Designing a minibinder against a GbsR/MarR family regulator

The target is a GbsR/MarR family transcriptional regulator from Marivivens.

Target sequence: MSKDKAQLRASFIELMAKSAERKGHTPISGRITGLLLFDGQPYSFSELATELGVSRGSISSNTRHLIEHGMIQRVEREGDRQDYFEISHSALQSMLGSLSEEMDRTASEVEHIIEALDGDDSGTRERLRGCAVFHRSVSEGIAHTLSRIREFNLLGCKKSD

Starting binder sequence: MSDALKFLYELAENTEDGDMKRIIYSLANFFAYFADGLSAASSSDDDDDDDVDDIIDDLGYPAAFFAMFLLLLKKKKKN

The two are predicted to dock like this:
Amino acid sequence: MSKDKAQLRASFIELMAKSAERKGHTPISGRITGLLLFDGQPYSFSELATELGVSRGSISSNTRHLIEHGMIQRVEREGDRQDYFEISHSALQSMLGSLSEEMDRTASEVEHIIEALDGDDSGTRERLRGCAVFHRSVSEGIAHTLSRIREFNLLGCKKSD
Amino acid sequence: MSDALKFLYELAENTEDGDMKRIIYSLANFFAYFADGLSAASSSDDDDDDDVDDIIDDLGYPAAFFAMFLLLLKKKKKN
Repeated sequence: MSKDKAQLRASFIELMAKSAERKGHTPISGRITGLLLFDGQPYSFSELATELGVSRGSISSNTRHLIEHGMIQRVEREGDRQDYFEISHSALQSMLGSLSEEMDRTASEVEHIIEALDGDDSGTRERLRGCAVFHRSVSEGIAHTLSRIREFNLLGCKKSD
Repeated sequence: MSDALKFLYELAENTEDGDMKRIIYSLANFFAYFADGLSAASSSDDDDDDDVDDIIDDLGYPAAFFAMFLLLLKKKKKN
């Protein structure tokens, strides 16, 4: 792994830890998600503990939580008794739902900022209005897309044990 | 610049696929554009820079996740 890629990997893992924390989840759950997504390969229970420098108890509780929320899934490896974990097939749907909600909230926050402006900078107001419209429009588009996917029962929702 | 924006630009720089590079740059540029608007709107100098950076990070975390997920999907689709 190149020096630049290793740096990106560490940065991404920490971004996901911060994202998880802001949503009321553990930073470790964010780091697990970030590691699995960045590397794009399954990791065993022991490898997760080693790679993230955390206790096995923390891995156990956080992977169980992530599975329950549809972010990661177990993978069986022939000839290996360890549990392996990877990004879930349903993780895209989970992420898109969360993103839609975040973008809608952001649109509202930007609209409040616009309302707080004294009305003497039309250039700034215009840029912010564009941002709010964009975020709200993308939020609505994602929500519509998810509704269509659920209606047709196509992706991620059909995984059965 | 927020950590999420920095990550997106660095990711785009290190992405070899031209179409993916363009998409990631577009995401980064979009967030930089409205971060500019947020900074101008705060106008009370540097006292509110942390709040603006927090808002940008709240928006940027999903963007970073999405960019990485797109790269993963492209990798898997090639198989």

All structures and binding effects described here are computed, and only experiments could confirm them.

The first variant, F7V+L59S+F69I, is predicted to bind far more weakly than the starting design. In the starting binder, F7 on helix 1 rests against the target's L8, F12 and L15. On helix 3, L59 meets target T106, and F69 meets target L37 and L92. Each replacement is smaller, so lost hydrophobic packing is a plausible cause, but the variant has no reliable pose to show it.

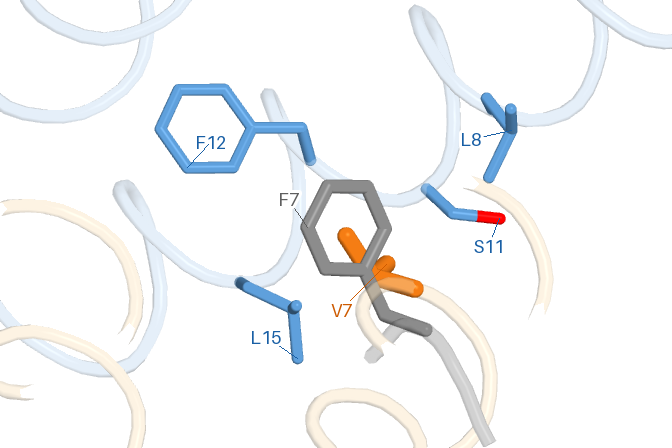
F7V laid onto the earlier design's pose near target L8, S11, F12 and L15, with the old side chain gray, the new one orange and target residues blue. The close-ups each come from a single predicted structure, whose polar contacts are dashed; the text follows the consensus of the predictions, so the two can differ.

For A41S+A64L+M68L, the predicted effect is strongly negative. Binder A41 only grazes the target, whereas A64 and M68 both lie against target F12, with M68 also reaching L37 and F38. Two branched leucines may crowd a space that suits a small alanine and a flexible methionine, although the complex is too uncertain to confirm this.

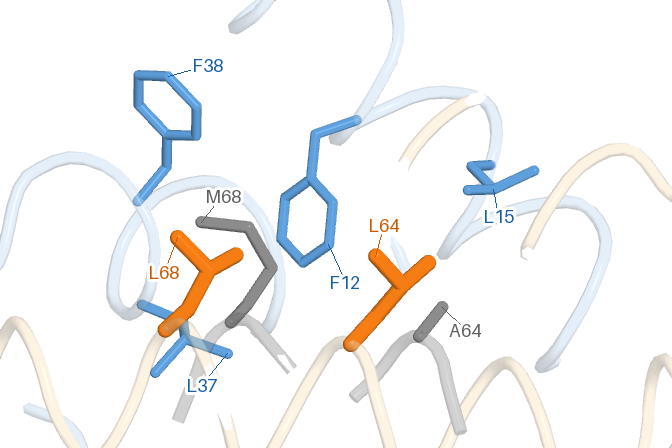
M68L and A64L near target F12, L15, L37 and F38.

F7M+I55L+K75P scores far below the starting design. Binder I55 and K75 have only marginal contacts, but methionine removes the aromatic ring at position 7, and proline may disrupt helix 3. No dependable pose emerges to distinguish these explanations.

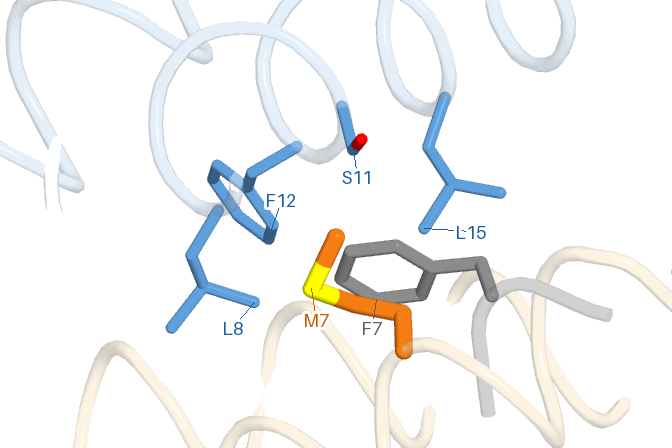
F7M near target L8, S11, F12 and L15.

With A4K+F7P+F34L+F65H, predicted affinity decreases sharply. Binder F65 normally sits among the target's M16, L37, M71 and M95, greasy surroundings that probably suit a polar histidine poorly. Proline also replaces the ring at position 7 and may distort helix 1. The binder cannot be placed reliably, so the share of each mutation is unknown.

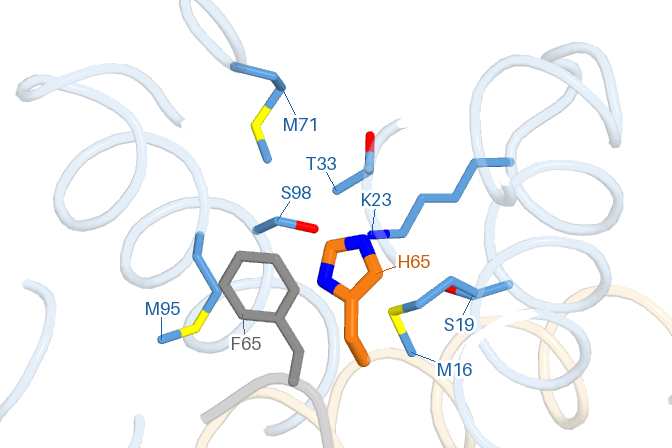
F65H laid onto the earlier design's pose near target M16, T33, M71 and M95.

F34A+D58S+Y61A leaves predicted affinity about unchanged. The binder gives up the contact of F34 with target C131, the salt bridges of D58 with target R22 and R105, and the packing of Y61 against target L15, K18, S19 and R22. S58 and A61 only brush the surface, while binder P62 gains target M95. The original side chains thus appear dispensable, unless gains and losses cancel.

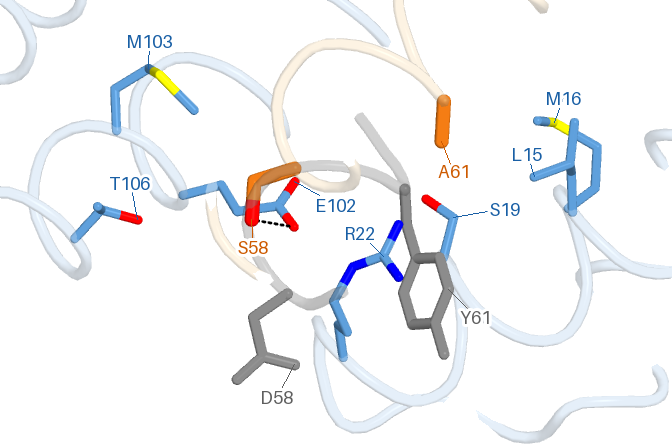
Y61A and D58S near target L15, M16, S19, R22 and E102.

N14E+I55N+F65Y is predicted to bind more weakly. Binder E14 keeps the contact with target L8 but brings a negative charge close to target D4, and N55 makes no lasting contact. Y65 retains the phenylalanine's partners and adds target L92, yet carries a hydroxyl into a largely nonpolar pocket. Either charge repulsion or burial of that hydroxyl could explain the decline.

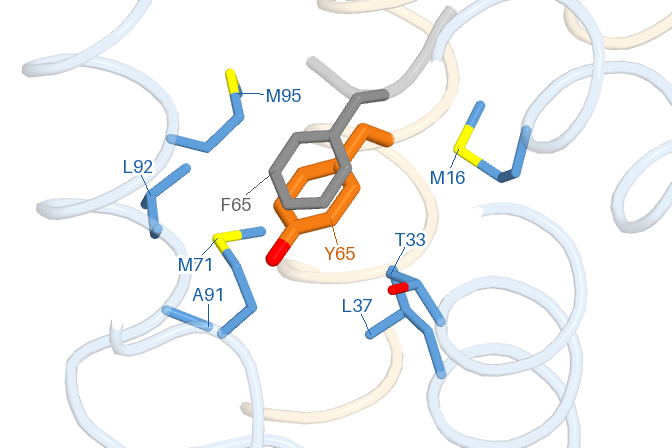
F65Y near target M16, L37, M71, L92 and M95.

The predicted effect of A4L+F30D+L72Q is strongly negative. Binder L4 packs against target L15, and Q72 keeps a contact with target L37 while forming hydrogen bonds to the backbone of target L37 and F38. On helix 2, however, replacing F30 with aspartate removes the packing against target F134. Trading that ring for a charge is the likeliest cost, though it is not tested alone.

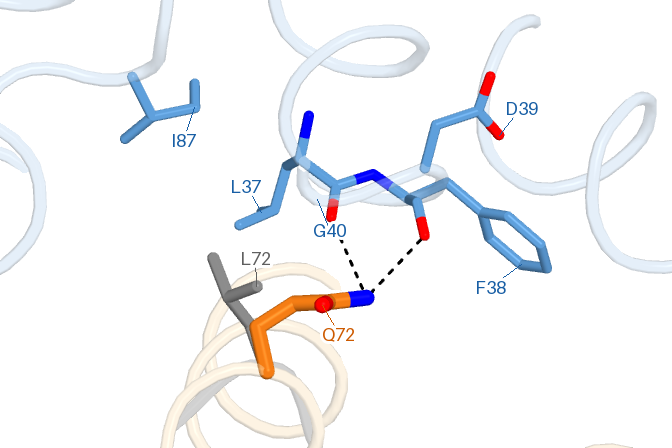
L72Q near target L37, F38, D39 and G40.

F7L+F31E+F34E+D58N also scores far below the starting design. Binder F31 and F34 lie near target H135 and C131, respectively, and two glutamates there may weaken both the interface and the binder's own hydrophobic packing. Position 7 loses its ring as well. Without a credible pose, these reasons remain tentative.

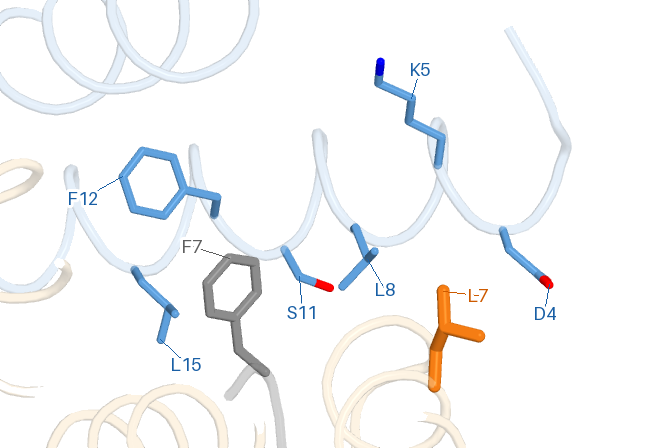
F7L laid onto the earlier design's pose near target L8, S11, F12 and L15.

With S39R+D57K+Y61A+L72Q, predicted affinity increases, and this variant becomes the best design so far. Binder D57 had no steady partner, but K57 packs against target R22 and forms a hydrogen bond with it that involves the backbone. Q72 preserves the leucine's packing on target L37 and G40 and adds hydrogen bonds to the backbone of target L37 and F38. Its amide seems well suited to this spot, where a helix ends and backbone groups are available. Binder A61 touches the target only lightly, and R39 has no steady contact. Since L72Q also appeared in a much poorer variant, its companions evidently matter. All four mutations are carried forward.

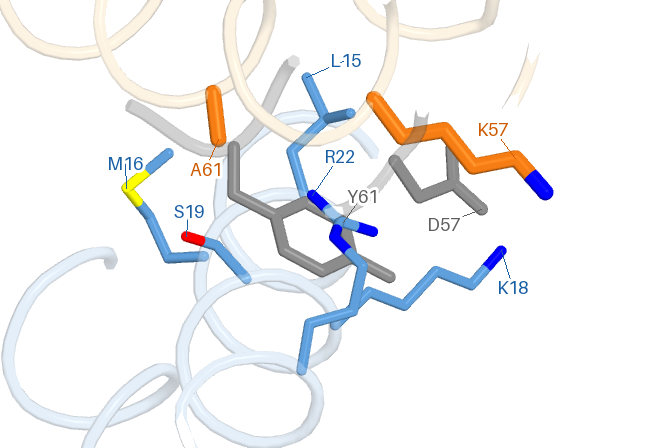
Y61A and D57K near target L15, M16, K18, S19 and R22.

F7W+K57R+P62S scores level with the best design so far and is not kept. Binder W7 covers the same patch as phenylalanine, extends to target S11 and F38, and forms a hydrogen bond to the backbone of target L8. Against that, binder R57 puts its positive charge near target R22, S62 loses target M95, and the salt bridge from binder D3 to target K18 disappears. A larger ring seems to fit at position 7, but any benefit may be offset.

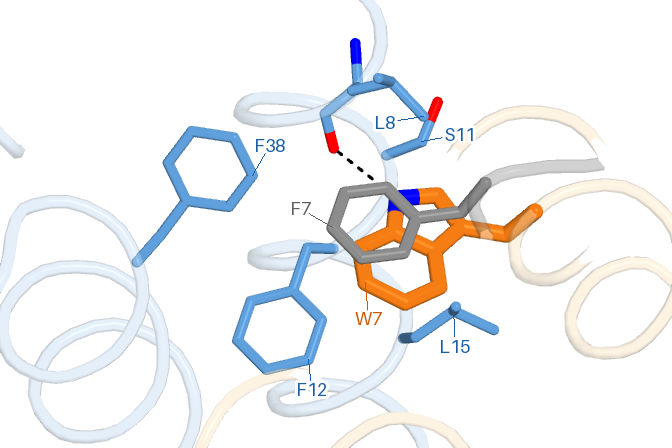
F7W near target L8, S11, F12, L15 and F38.

F34K+L38M+A61G+M68V likewise makes no clear difference to predicted affinity and is set aside. Binder K34 packs against target F134 as F34 did, presumably through its hydrocarbon stem. Binder M38 loses that partner, but L59 picks it up, and G61 remains marginal. V68 still meets target F12, L37 and F38, suggesting that a smaller hydrophobic residue can serve here.

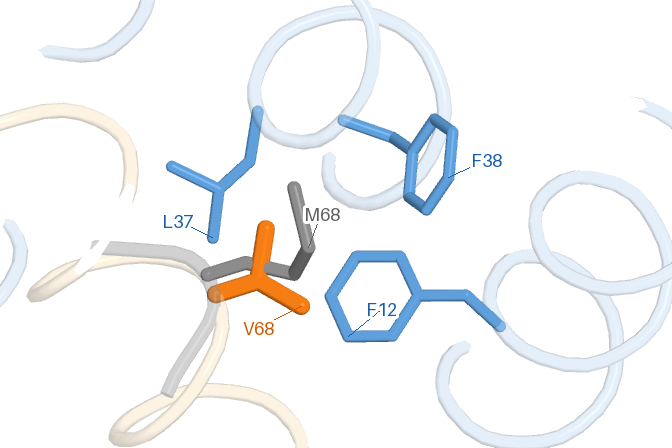
M68V near target F12, L37 and F38.

F7V+N14F+Q72F is predicted to bind more weakly than the best design so far. Binder V7 stays on target F12 and L15 and meets S11, but no longer reaches L8, while F14 spreads over target D4, K5 and L8. Binder F72 adds target I87 at the expense of the glutamine's hydrogen bonds. The added packing apparently fails to make up for those bonds, the ring at position 7, or both.

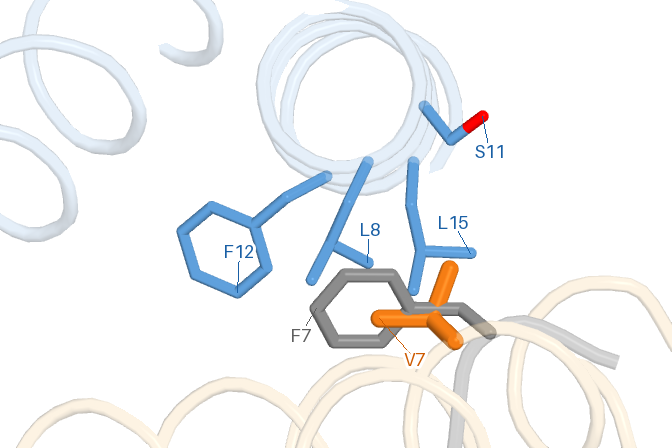
F7V near target L8, S11, F12 and L15.

For D54N+I55S+P62T, the predicted effect is positive. Neither D54 nor I55 had a steady contact in the preceding best design. Now binder N54 lies against target R22, while S55 packs on target M103 and H135 and forms a hydrogen bond to the histidine. A short hydroxyl side chain may fit where isoleucine and asparagine found no firm partner. Binder T62 keeps the proline's contacts with target M95 and L99 and restores a backbone NH to helix 3. The three mutations are retained together in the new best design so far.

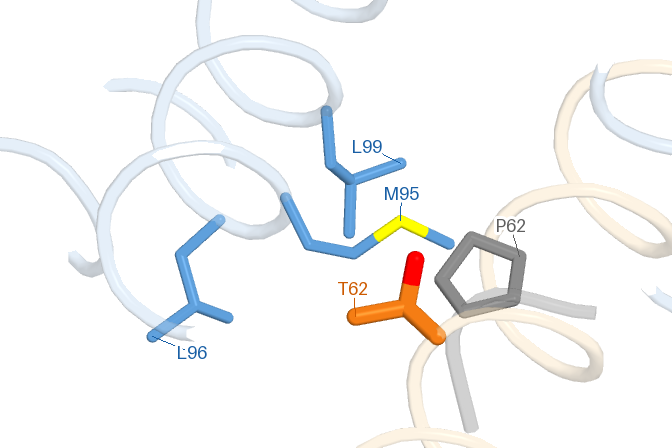
P62T near target M95, L96 and L99.

Predicted affinity decreases steeply with F34V+D58P+A61P. Binder P58 touches target E102 but loses the aspartate's salt bridge to R22, and binder N54 and K57 lose their contacts with that arginine too. P61 rests on target S19, while V34 scarcely reaches target F134. Because an earlier variant tolerated small residues at all three positions, distortion of helix 3 by two nearby prolines is a likelier cause than the missing side chains.

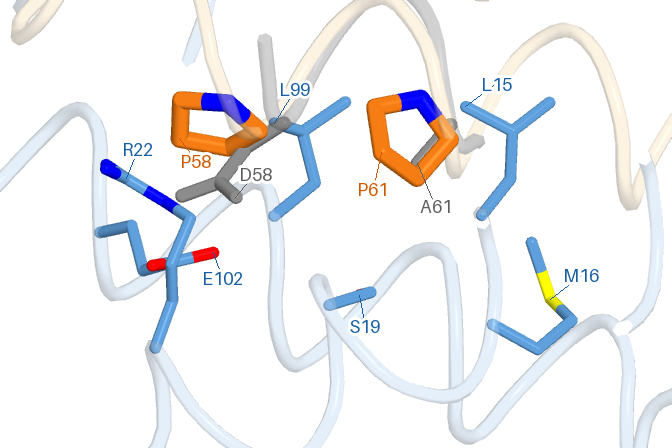
D58P and A61P near target L15, M16, S19, R22 and E102.

F7Y+E10F+F66Q scores far below the best design so far. The binder shifts on the target, and none of the new side chains holds a steady contact. The packing of position 7 on target L8, F12 and L15 goes, as does that of position 66 on target L92, along with the hydrogen bond from binder S55 to target H135. Adding polar groups at two hydrophobic contacts may be responsible, but the movement obscures the individual effects.

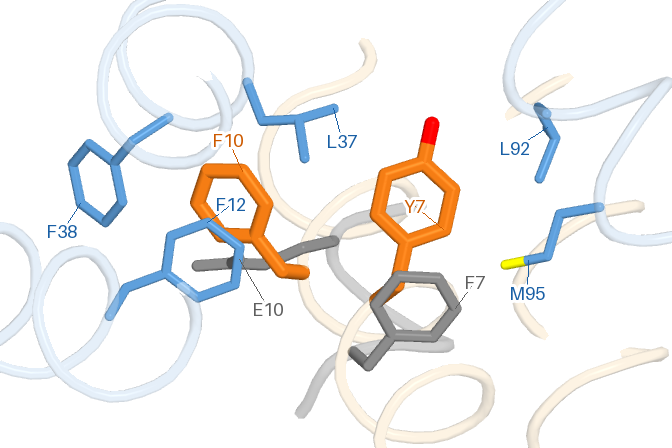
F7Y and E10F, with the old binder laid onto the new pose, near target F12, L37, F38, L92 and M95.

A41L+D48A+D58S is predicted to bind more tightly and becomes the best design so far. Binder A41 only grazed target R127, whereas the longer L41 packs against both R127 and C131. Binder A48 settles against target L128, a nonpolar neighbor that should suit it better than aspartate. D58 had paired with target R22 but also lay near the like charge of E102; neutral S58 forms hydrogen bonds to both. Binder S44 also gains a hydrogen bond to target T124. D58S was earlier part of a variant with no net gain, so the improvement belongs to the combination.

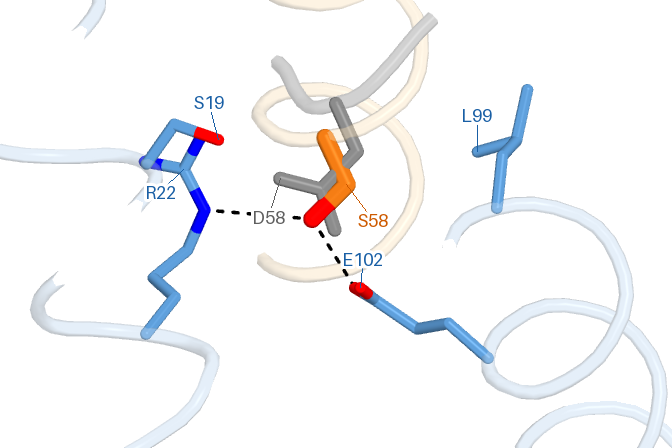
D58S near target S19, R22, L99 and E102.

E13D+D45V+M68V has an essentially neutral predicted effect and is not adopted. Binder position 13 stays clear of the target, and V68 again preserves the contacts with target F12, L37 and F38. In the binder's loop, V45 gains packing on target L128, but neighboring S44 loses its hydrogen bond to target T124, which may cancel the benefit.

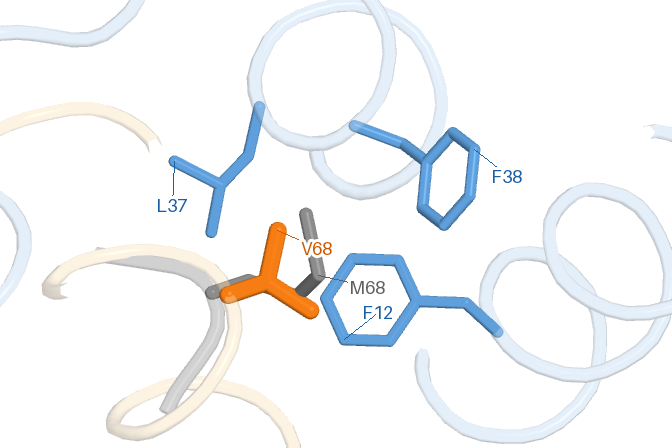
M68V near target F12, L37 and F38.

The best design overall carries S39R+A41L+D48A+D54N+I55S+D57K+D58S+Y61A+P62T+L72Q. It scores far above the starting design, and its interface is predicted with confidence.

Final binder sequence: MSDALKFLYELAENTEDGDMKRIIYSLANFFAYFADGLRALSSSDDDADDDVDNSIKSLGATAAFFAMFLLQLKKKKKN

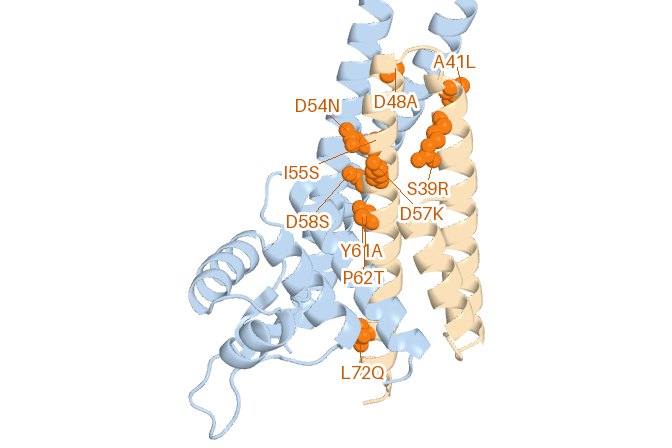
The final complex, with the target pale blue, the binder pale orange and side chains that differ from the start shown as orange spheres.

The predictions favor a binder that covers this target's hydrophobic surface and places neutral hydrogen-bonding groups around it. Binder position 7 suits phenylalanine, or possibly tryptophan, against target L8, F12 and L15. On helix 3, the favored arrangement has F65 among target M16, L37, M71 and M95, F66 and F69 on target L92, and a small A64 with methionine or valine at 68 beside target F12. Binder L41 and A48 extend the nonpolar contact to target C131 and L128, while positions 34 and 61 appear to tolerate much smaller residues.

Among the polar contacts, the predictions favor binder Q72 against the backbone of target L37 and F38, S55 at target H135, K57 beside target R22, and S58 between target R22 and E102. They disfavor variants with nonaromatic residues or tyrosine at 7, polar replacements for F65 or F66, acidic residues at 14, 30 or 31, and new prolines within the helices. Every mutation was tested in company, so these preferences are best supported as combinations.